Engineer: The target is a GCN5-related N-acetyltransferase from Sulfobacillus acidophilus: MVIREALASDRNALQSLYEELVSRNVLVTSTQIERFLKDDDNFLFVCDDSGLVLGTAQLGICMDAMFNNQPFAVVENVIVDSRHRRKGVGMRLLHHIETVCRARHCTKIMLVSGAERHGGHALFKRAGYVSDAMVGFKKYLGQSKGKGK

The starting design is a 74-residue minibinder: MTEKEALVATFYTVLDKYEEGKPKSIFRKALAIAAAYGEDNPEFKKFYLEAKKEVDSKNFSAEKVRELVEKLAE

The two are predicted to dock like this:
């Protein structure tokens, strides 16, 4: 079981995982995966078990205007294949992310999770994330239809 | 894929990007991943420390990093 960056060949596996995560239409493309690979501050991790992708998480590292060389991180799109739960996949993804963030000198890791996602909340709490220290705000902006690419 | 294969592939990817004209800062991504693999593996920890020393050097040589990767892959 290896945590590694996603490759273009993981497109179908990521598509299936994200379809479990959200009710919206998902479109994973090889081009978008390659953009992650080329980016210095955005990581798309997968848990690979002998060629089977069991889960994924997305990490973004952000500059901080208040503190020189003290970035912060955002974690998004954490999902473990429902058929492979209870194998420690989620914890392995989060631990790998934490170690990467420490090596990049991140001072904090932030995420938000839908209020109804109790399994995800238990995972994040076990990994040391606190849920009652601050209030999260989200505004959905909506995408204009009809634009390509 | 093994952890060694994944780590080797990660570093070859950033070495190729550097040779294509990307700045040295792209090695920070690969080094952070190497640090994570080196947490529980002394061979990977040694590789991480040696690669980090070279990348942090004012006289940085991507060729020296490539040699370290080749030794790791042997």
């Amino acid at each position: 079981m290896v945590i590694r960056e996603a490759l273009a060949s993981d497109r179908n596996a990521l598509q299936s995982l994200y379809e479990e995560l959200v009710s919206r239409n998902v479109l994973v493309t090889s081009t978008q995966i390659e953009r992650f690979l080329k980016d210095d501050d955005n990581f798309l991790f997968v848990c690979d078990d002998s060629g089977l992708v069991l889960g994924t998480a997305q990490l973004g590292i952000c500059m901080d205007a208040m503190f020189n060389n003290q970035p912060f991180a955002v974690v998004e799109n954490v999902i473990v294949d429902s058929r492979h739960r209870r194998k420690g996949v989620g914890m392995r993804l989060l631990h790998h992310i934490e170690t990467v963030c420490r090596a990049r000198h991140c001072t904090k890791i932030m995420l938000v999770s839908g209020a109804e996602r109790h399994g995800g909340h238990a995972l994040f709490k076990r990994a040391g994330y606190v849920s009652d220290a601050m209030v999260g705000f989200k505004k959905y902006l909506g995408q204009s239809k009809g634009k390509g690419k | 894929m093994t952890e060694k294969e994944a780590l080797v592939a990660t570093f070859y990817t950033v070495l190729d990007k550097y040779e294509e004209g990307k700045p040295k800062s792209i090695f920070r991504k690969a080094l952070a991943i190497a640090a994570a693999y080196g947490e529980d593996n002394p061979e990977f920890k040694k590789f991480y420390l040696e690669a980090k020393k070279e990348v942090d050097s004012k006289n940085f040589s991507a060729e020296k990093v490539r040699e370290l990767v080749e030794k790791l892959a042997e």

Analyst: All structures and binding effects discussed here are computed, not measured.

Engineer: The first candidate makes K17R, I26V, I33E and A36R in the binder. K17 hydrogen-bonds to the backbone of target L37, and I26 grazes target D40. I33 rests on the target's E5 and F43, and A36 on its H96 and T99. How does it fare?

Analyst: The modelled interaction gets much weaker, with no reliable bound pose, so the start remains the baseline. I33E may bring a repelling charge next to E5, and A36R may crowd a small space, but the four effects can't be separated.

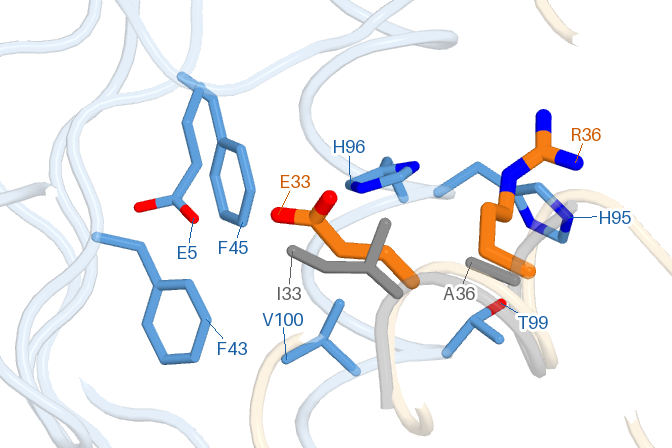
A36R and I33E near target E5, F43, H96 and T99, with old side chains gray, new ones orange and target residues blue. Each close-up shows one of several predicted models, with close polar atoms joined by dashes; the text follows the consensus of the predictions, so the two can differ.

Engineer: What about M1Q, K29L and E39S? M1 brushes the target's V2, R4 and D48, and E39 hydrogen-bonds to target H95. K29 forms a salt bridge with target E5, hydrogen-bonds to the backbone of F36, D39 and N42, and lies against D39, D40 and F43.

Analyst: That set is computed to be strongly unfavorable, and the binder's placement becomes uncertain. Leucine can supply none of the lysine's polar bonds, which makes K29L a suspect, though the other mutations may contribute.

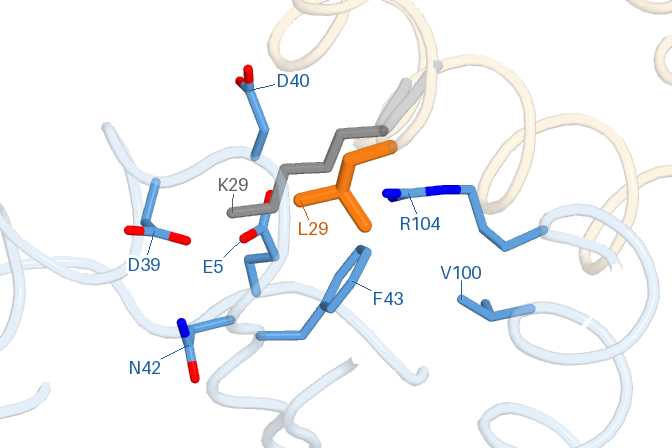
K29L laid onto the earlier design's pose, near target E5, D39, D40, N42 and F43.

Engineer: Take I33K alone, replacing the isoleucine that sits against the target's E5 and F43.

Analyst: The modelled interaction weakens sharply, and no convincing pose remains. Lysine could in principle pair with E5, but the neighboring aromatic ring probably suits a compact nonpolar side chain better than a charged one.

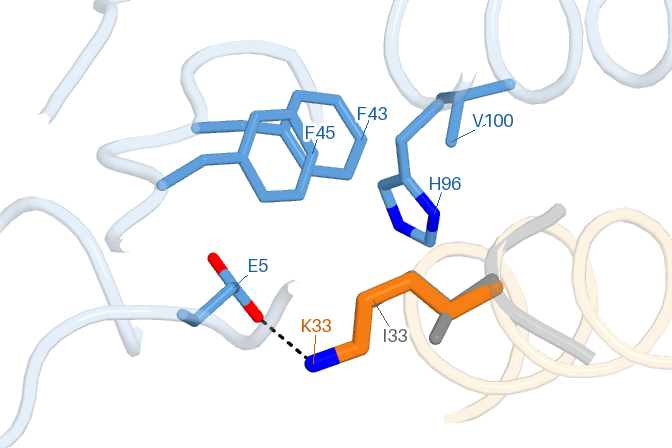
I33K beside target E5, F43 and F45.

Engineer: And T2I? Binder T2 sits in the N-terminal loop and only skims target V2.

Analyst: It is computed to be very unfavorable, leaving no dependable pose. So light a contact doesn't explain the loss. A threonine just before a helix often caps it, which isoleucine cannot do, but that is conjecture here.

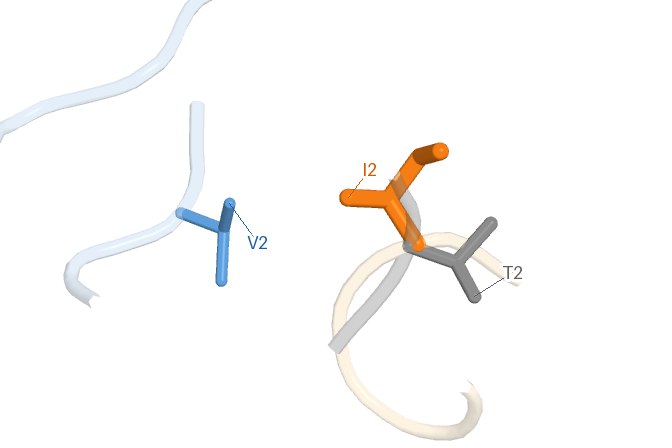
T2I next to target V2.

Engineer: One position along is E3L, in the binder's first helix, where the glutamate leans on target V2.

Analyst: The modelled interaction gets far weaker. Leucine still lies against V2, so the contacts leave the drop unexplained. Offering a nonpolar target residue a nonpolar partner doesn't guarantee a predicted gain.

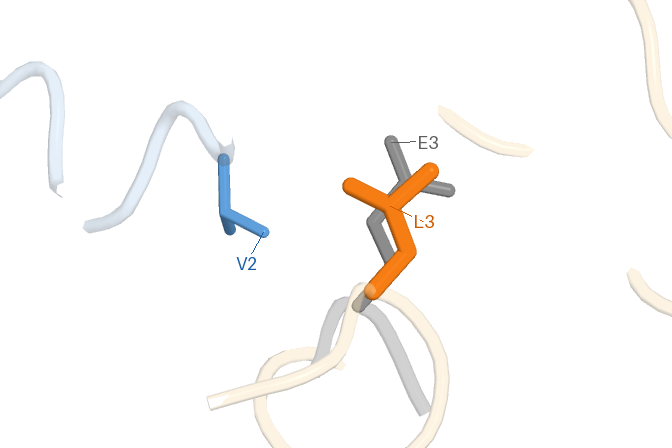
E3L next to target V2.

Engineer: Suppose T2I, E3R, I26T and A36V come together. T2 and E3 adjoin target V2, I26 lightly meets target D40, and A36 sits against the target's H96 and T99.

Analyst: The combination is computed to be highly unfavorable, with no well-defined complex. T2I already does that alone, so this says little about the rest, including whether position 36 has room for valine.

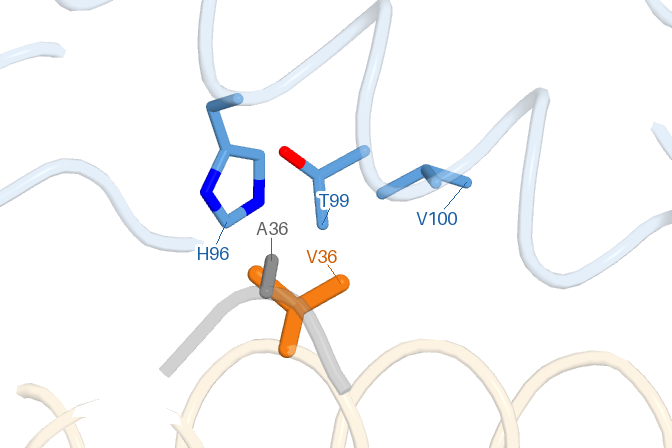
A36V near target H96, T99 and V100.

Engineer: What does I26N do? That isoleucine, in the binder's second helix, makes only a glancing contact with target D40.

Analyst: The modelled interaction is essentially unchanged, and the baseline stays. Asparagine touches D40 just as lightly. The isoleucine's nonpolar surface apparently contributes little here.

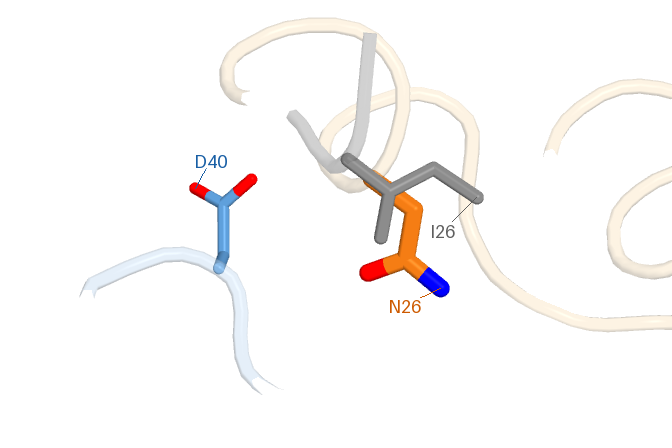
I26N beside target D40.

Engineer: Now T2S, E3M and K29L. The first two positions border target V2, while K29 bonds to the target's E5 and the backbone of F36, D39 and N42.

Analyst: A large weakening shows up in the modelled interaction, and the pose is unresolved. Losing the lysine's bonds is a plausible cause, but positions 2 and 3 have each proved sensitive alone.

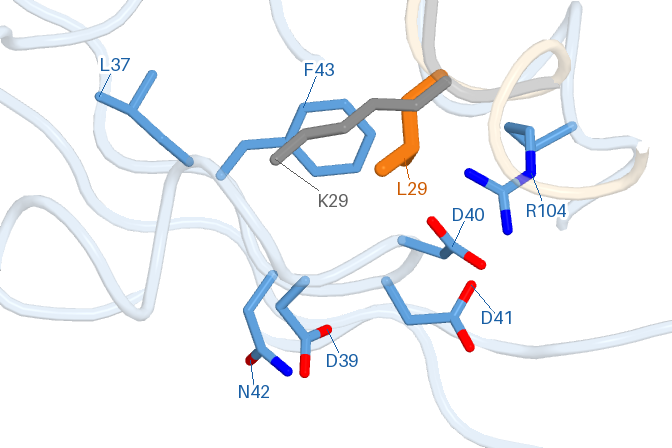
K29L laid onto the earlier design's pose, near target L37, D39, D40, N42 and F43.

Engineer: Then what about K29I by itself, replacing the lysine that holds that salt bridge and those three backbone bonds?

Analyst: This single mutation is computed to be severely unfavorable, and no trustworthy pose emerges. That isolates position 29. The lysine's positive tip can donate hydrogen bonds to several backbone oxygens while balancing the charge of target E5. Isoleucine would probably leave those groups without a partner.

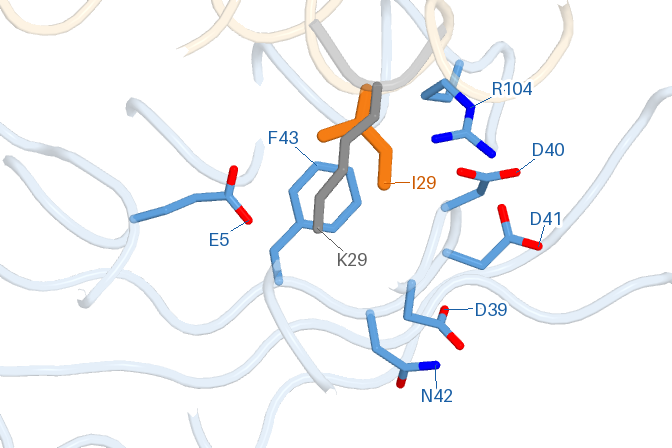
K29I laid onto the earlier design's pose, near target E5, D39, D40, N42 and F43.

Engineer: Another candidate has K17E, K22R, A32H and E39D. K17 bonds to the backbone of target L37, and K22, in a loop, has no lasting target contact. A32 lies against target R104, and E39 bonds to target H95.

Analyst: The modelled interaction becomes much weaker, without a settled pose. Histidine may be too bulky against R104, glutamate at 17 cannot donate lysine's hydrogen bond, and the shorter aspartate may not reach H95. None of these is tested separately.

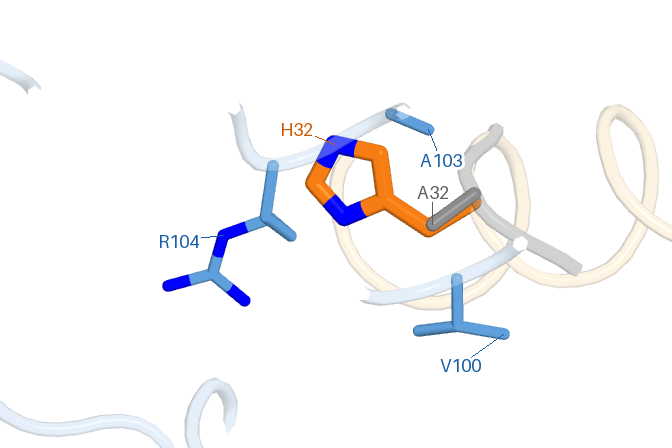
A32H near target V100, A103 and R104.

Engineer: How about T2D, I33F and E39F? On the target, T2 grazes V2, I33 contacts E5 and F43, and E39 hydrogen-bonds to H95.

Analyst: Together they are computed to be deeply unfavorable, and the binder can't be placed with confidence. Phenylalanine keeps position 33 nonpolar but may not fit, and at 39 it cannot make the hydrogen bond. T2D could matter too.

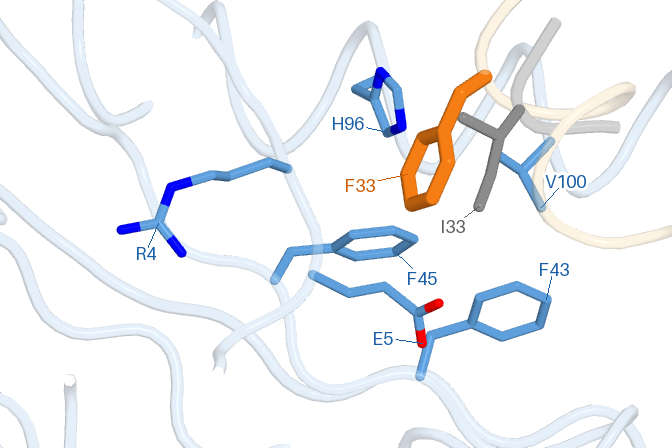
I33F near target E5, F43, F45 and H96.

Engineer: Consider T2I, K29D and E39D. T2 brushes target V2, K29 pairs with target E5 and nearby backbone, and E39 bonds to target H95.

Analyst: The modelled interaction falls off steeply, with no credible pose. Aspartate at 29 would face acidic residues and backbone oxygens, a likely repulsion, although T2I alone is enough for a loss this large.

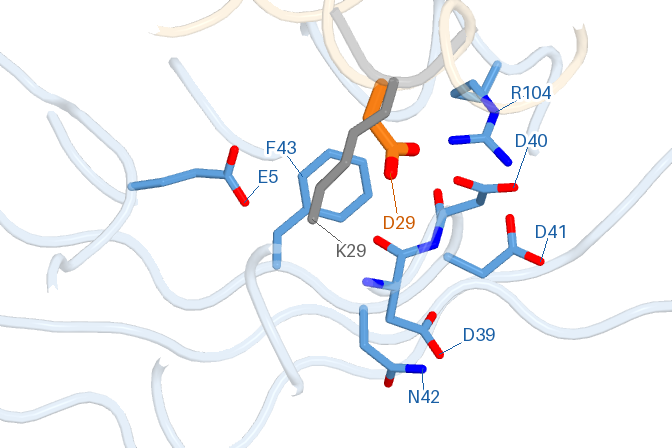
K29D laid onto the earlier design's pose, near target E5, D39, D40, D41 and N42.

Engineer: What happens with I26A, at the isoleucine that just reaches target D40?

Analyst: The modelled interaction gets stronger, and this becomes the baseline. Alanine keeps the same faint contact, so no new bond explains the gain. Its small size or its preference for helices may help, which would fit asparagine bringing no benefit.

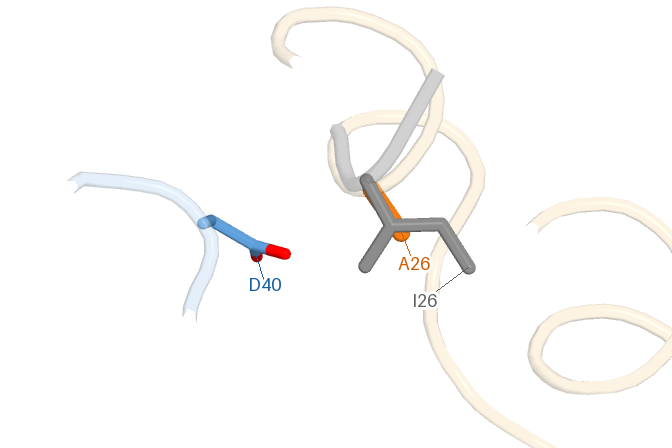
I26A beside target D40.

Engineer: On that baseline come I33V, Y37F and E39L. I33 rests on the target's E5 and F43. Y37 hydrogen-bonds to the backbone of target I3 and lies against H96, and E39 bonds to target H95.

Analyst: These are computed to be very unfavorable, with no reliable pose, so the baseline keeps only I26A. The changes look modest, but they remove the tyrosine's hydroxyl, the glutamate's carboxylate and one carbon at 33. Two hydrogen bonds and some packing probably go at once, with no way to apportion the loss.

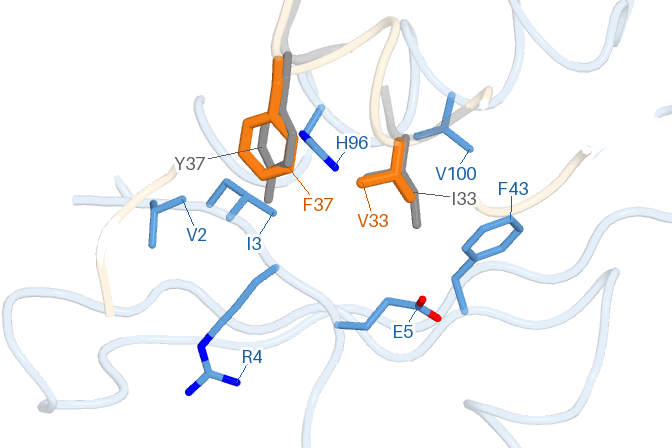
Y37F and I33V near target I3, E5, F43 and H96.

Engineer: Next are E3A, K17R, A26V and R28D. In this baseline, E3 leans on target V2, K17 only brushes the target's L37, K38 and D40, and A26 grazes D40. R28 forms a salt bridge with target D41 but also lies against the similarly charged R104.

Analyst: The set is computed to be favorable, and all four carry forward. R17 now rests on target K38, hydrogen-bonds to its backbone and forms a salt bridge with D40. D28 gives up the D41 bridge but still contacts R104, without the like charge. A3 and V26 keep their positions' contacts. Elsewhere, binder M1's backbone bonds to target D48, binder A6 meets target R4, and binder E39 bonds to target T99, while K29 loses some packing against E5.

Arginine's reach and the relief of repulsion are plausible reasons, though neither is isolated. K17R and valine at 26 also appear in the first candidate, which points toward I33E or A36R as the trouble there.

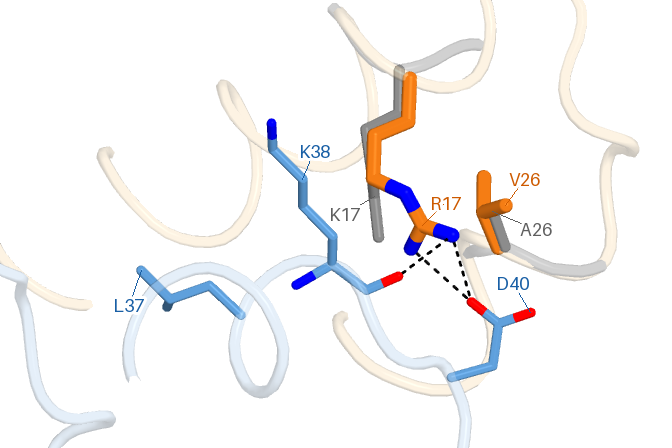
K17R and A26V near target L37, K38 and D40.

Engineer: And A9R, Y12N and E20K? All three are in the binder's first helix, and none of the old residues touches the target consistently.

Analyst: The modelled interaction strengthens, making this the baseline. R9 now lies against target L7, and binder I33 gains a contact with target F45. N12 and K20 still have no persistent contact. The arginine's long carbon stretch may extend the interface over the leucine, but the credit belongs to the trio.

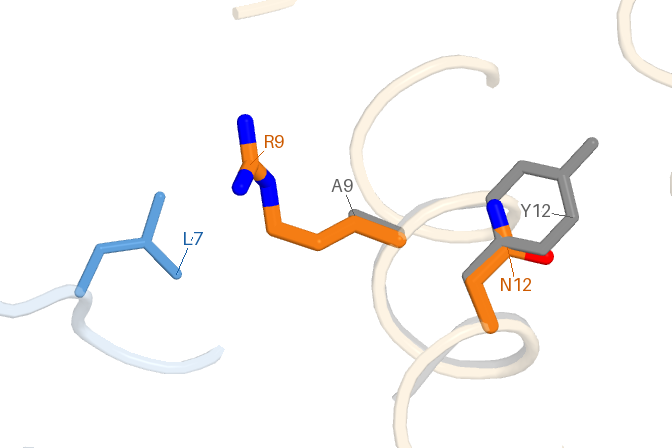
A9R and Y12N, with target L7.

Engineer: Which design comes out best overall?

Analyst: That one, with E3A, A9R, Y12N, K17R, E20K, I26V and R28D relative to the start. Its predicted interaction is much stronger, and its modelled interface is confident. The sequence is: MTAKEALVRTFNTVLDRYEKGKPKSVFDKALAIAAAYGEDNPEFKKFYLEAKKEVDSKNFSAEKVRELVEKLAE

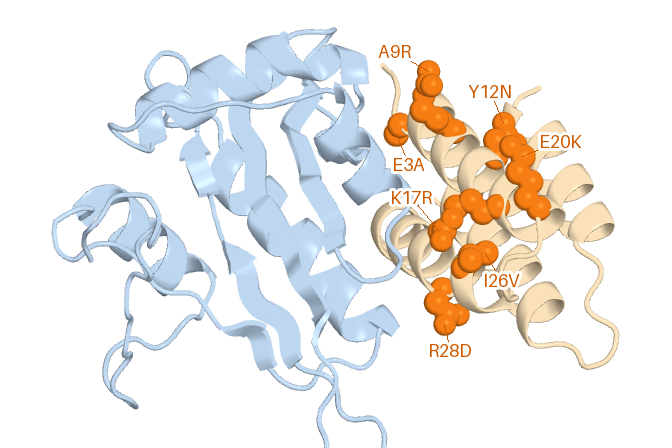
The final complex, with the target pale blue, the binder pale orange and side chains that differ from the start as orange spheres.

Engineer: So what does this target want from a binder?

Analyst: The predictions favor a core on the binder's second helix. Lysine at 29 bonds to target E5 and the backbone of F36, D39 and N42, and isoleucine at 33 covers target F43 and F45. Single mutations support both. With evidence only from combinations, they also favor small alanines at 32 and 36 against the target's helix, tyrosine at 37 for the backbone of target I3, and glutamate at 39 for target H95 and T99.

Around that core, the favored combinations put arginine at 17 toward target K38 and D40, arginine at 9 over target L7, aspartate at 28 beside target R104, and alanine at 3. Position 26 accepts several side chains. The predictions argue against a nonpolar residue at 29, a charge at 33, isoleucine at 2 and leucine at 3, and more tentatively against bulk at 32 or 36.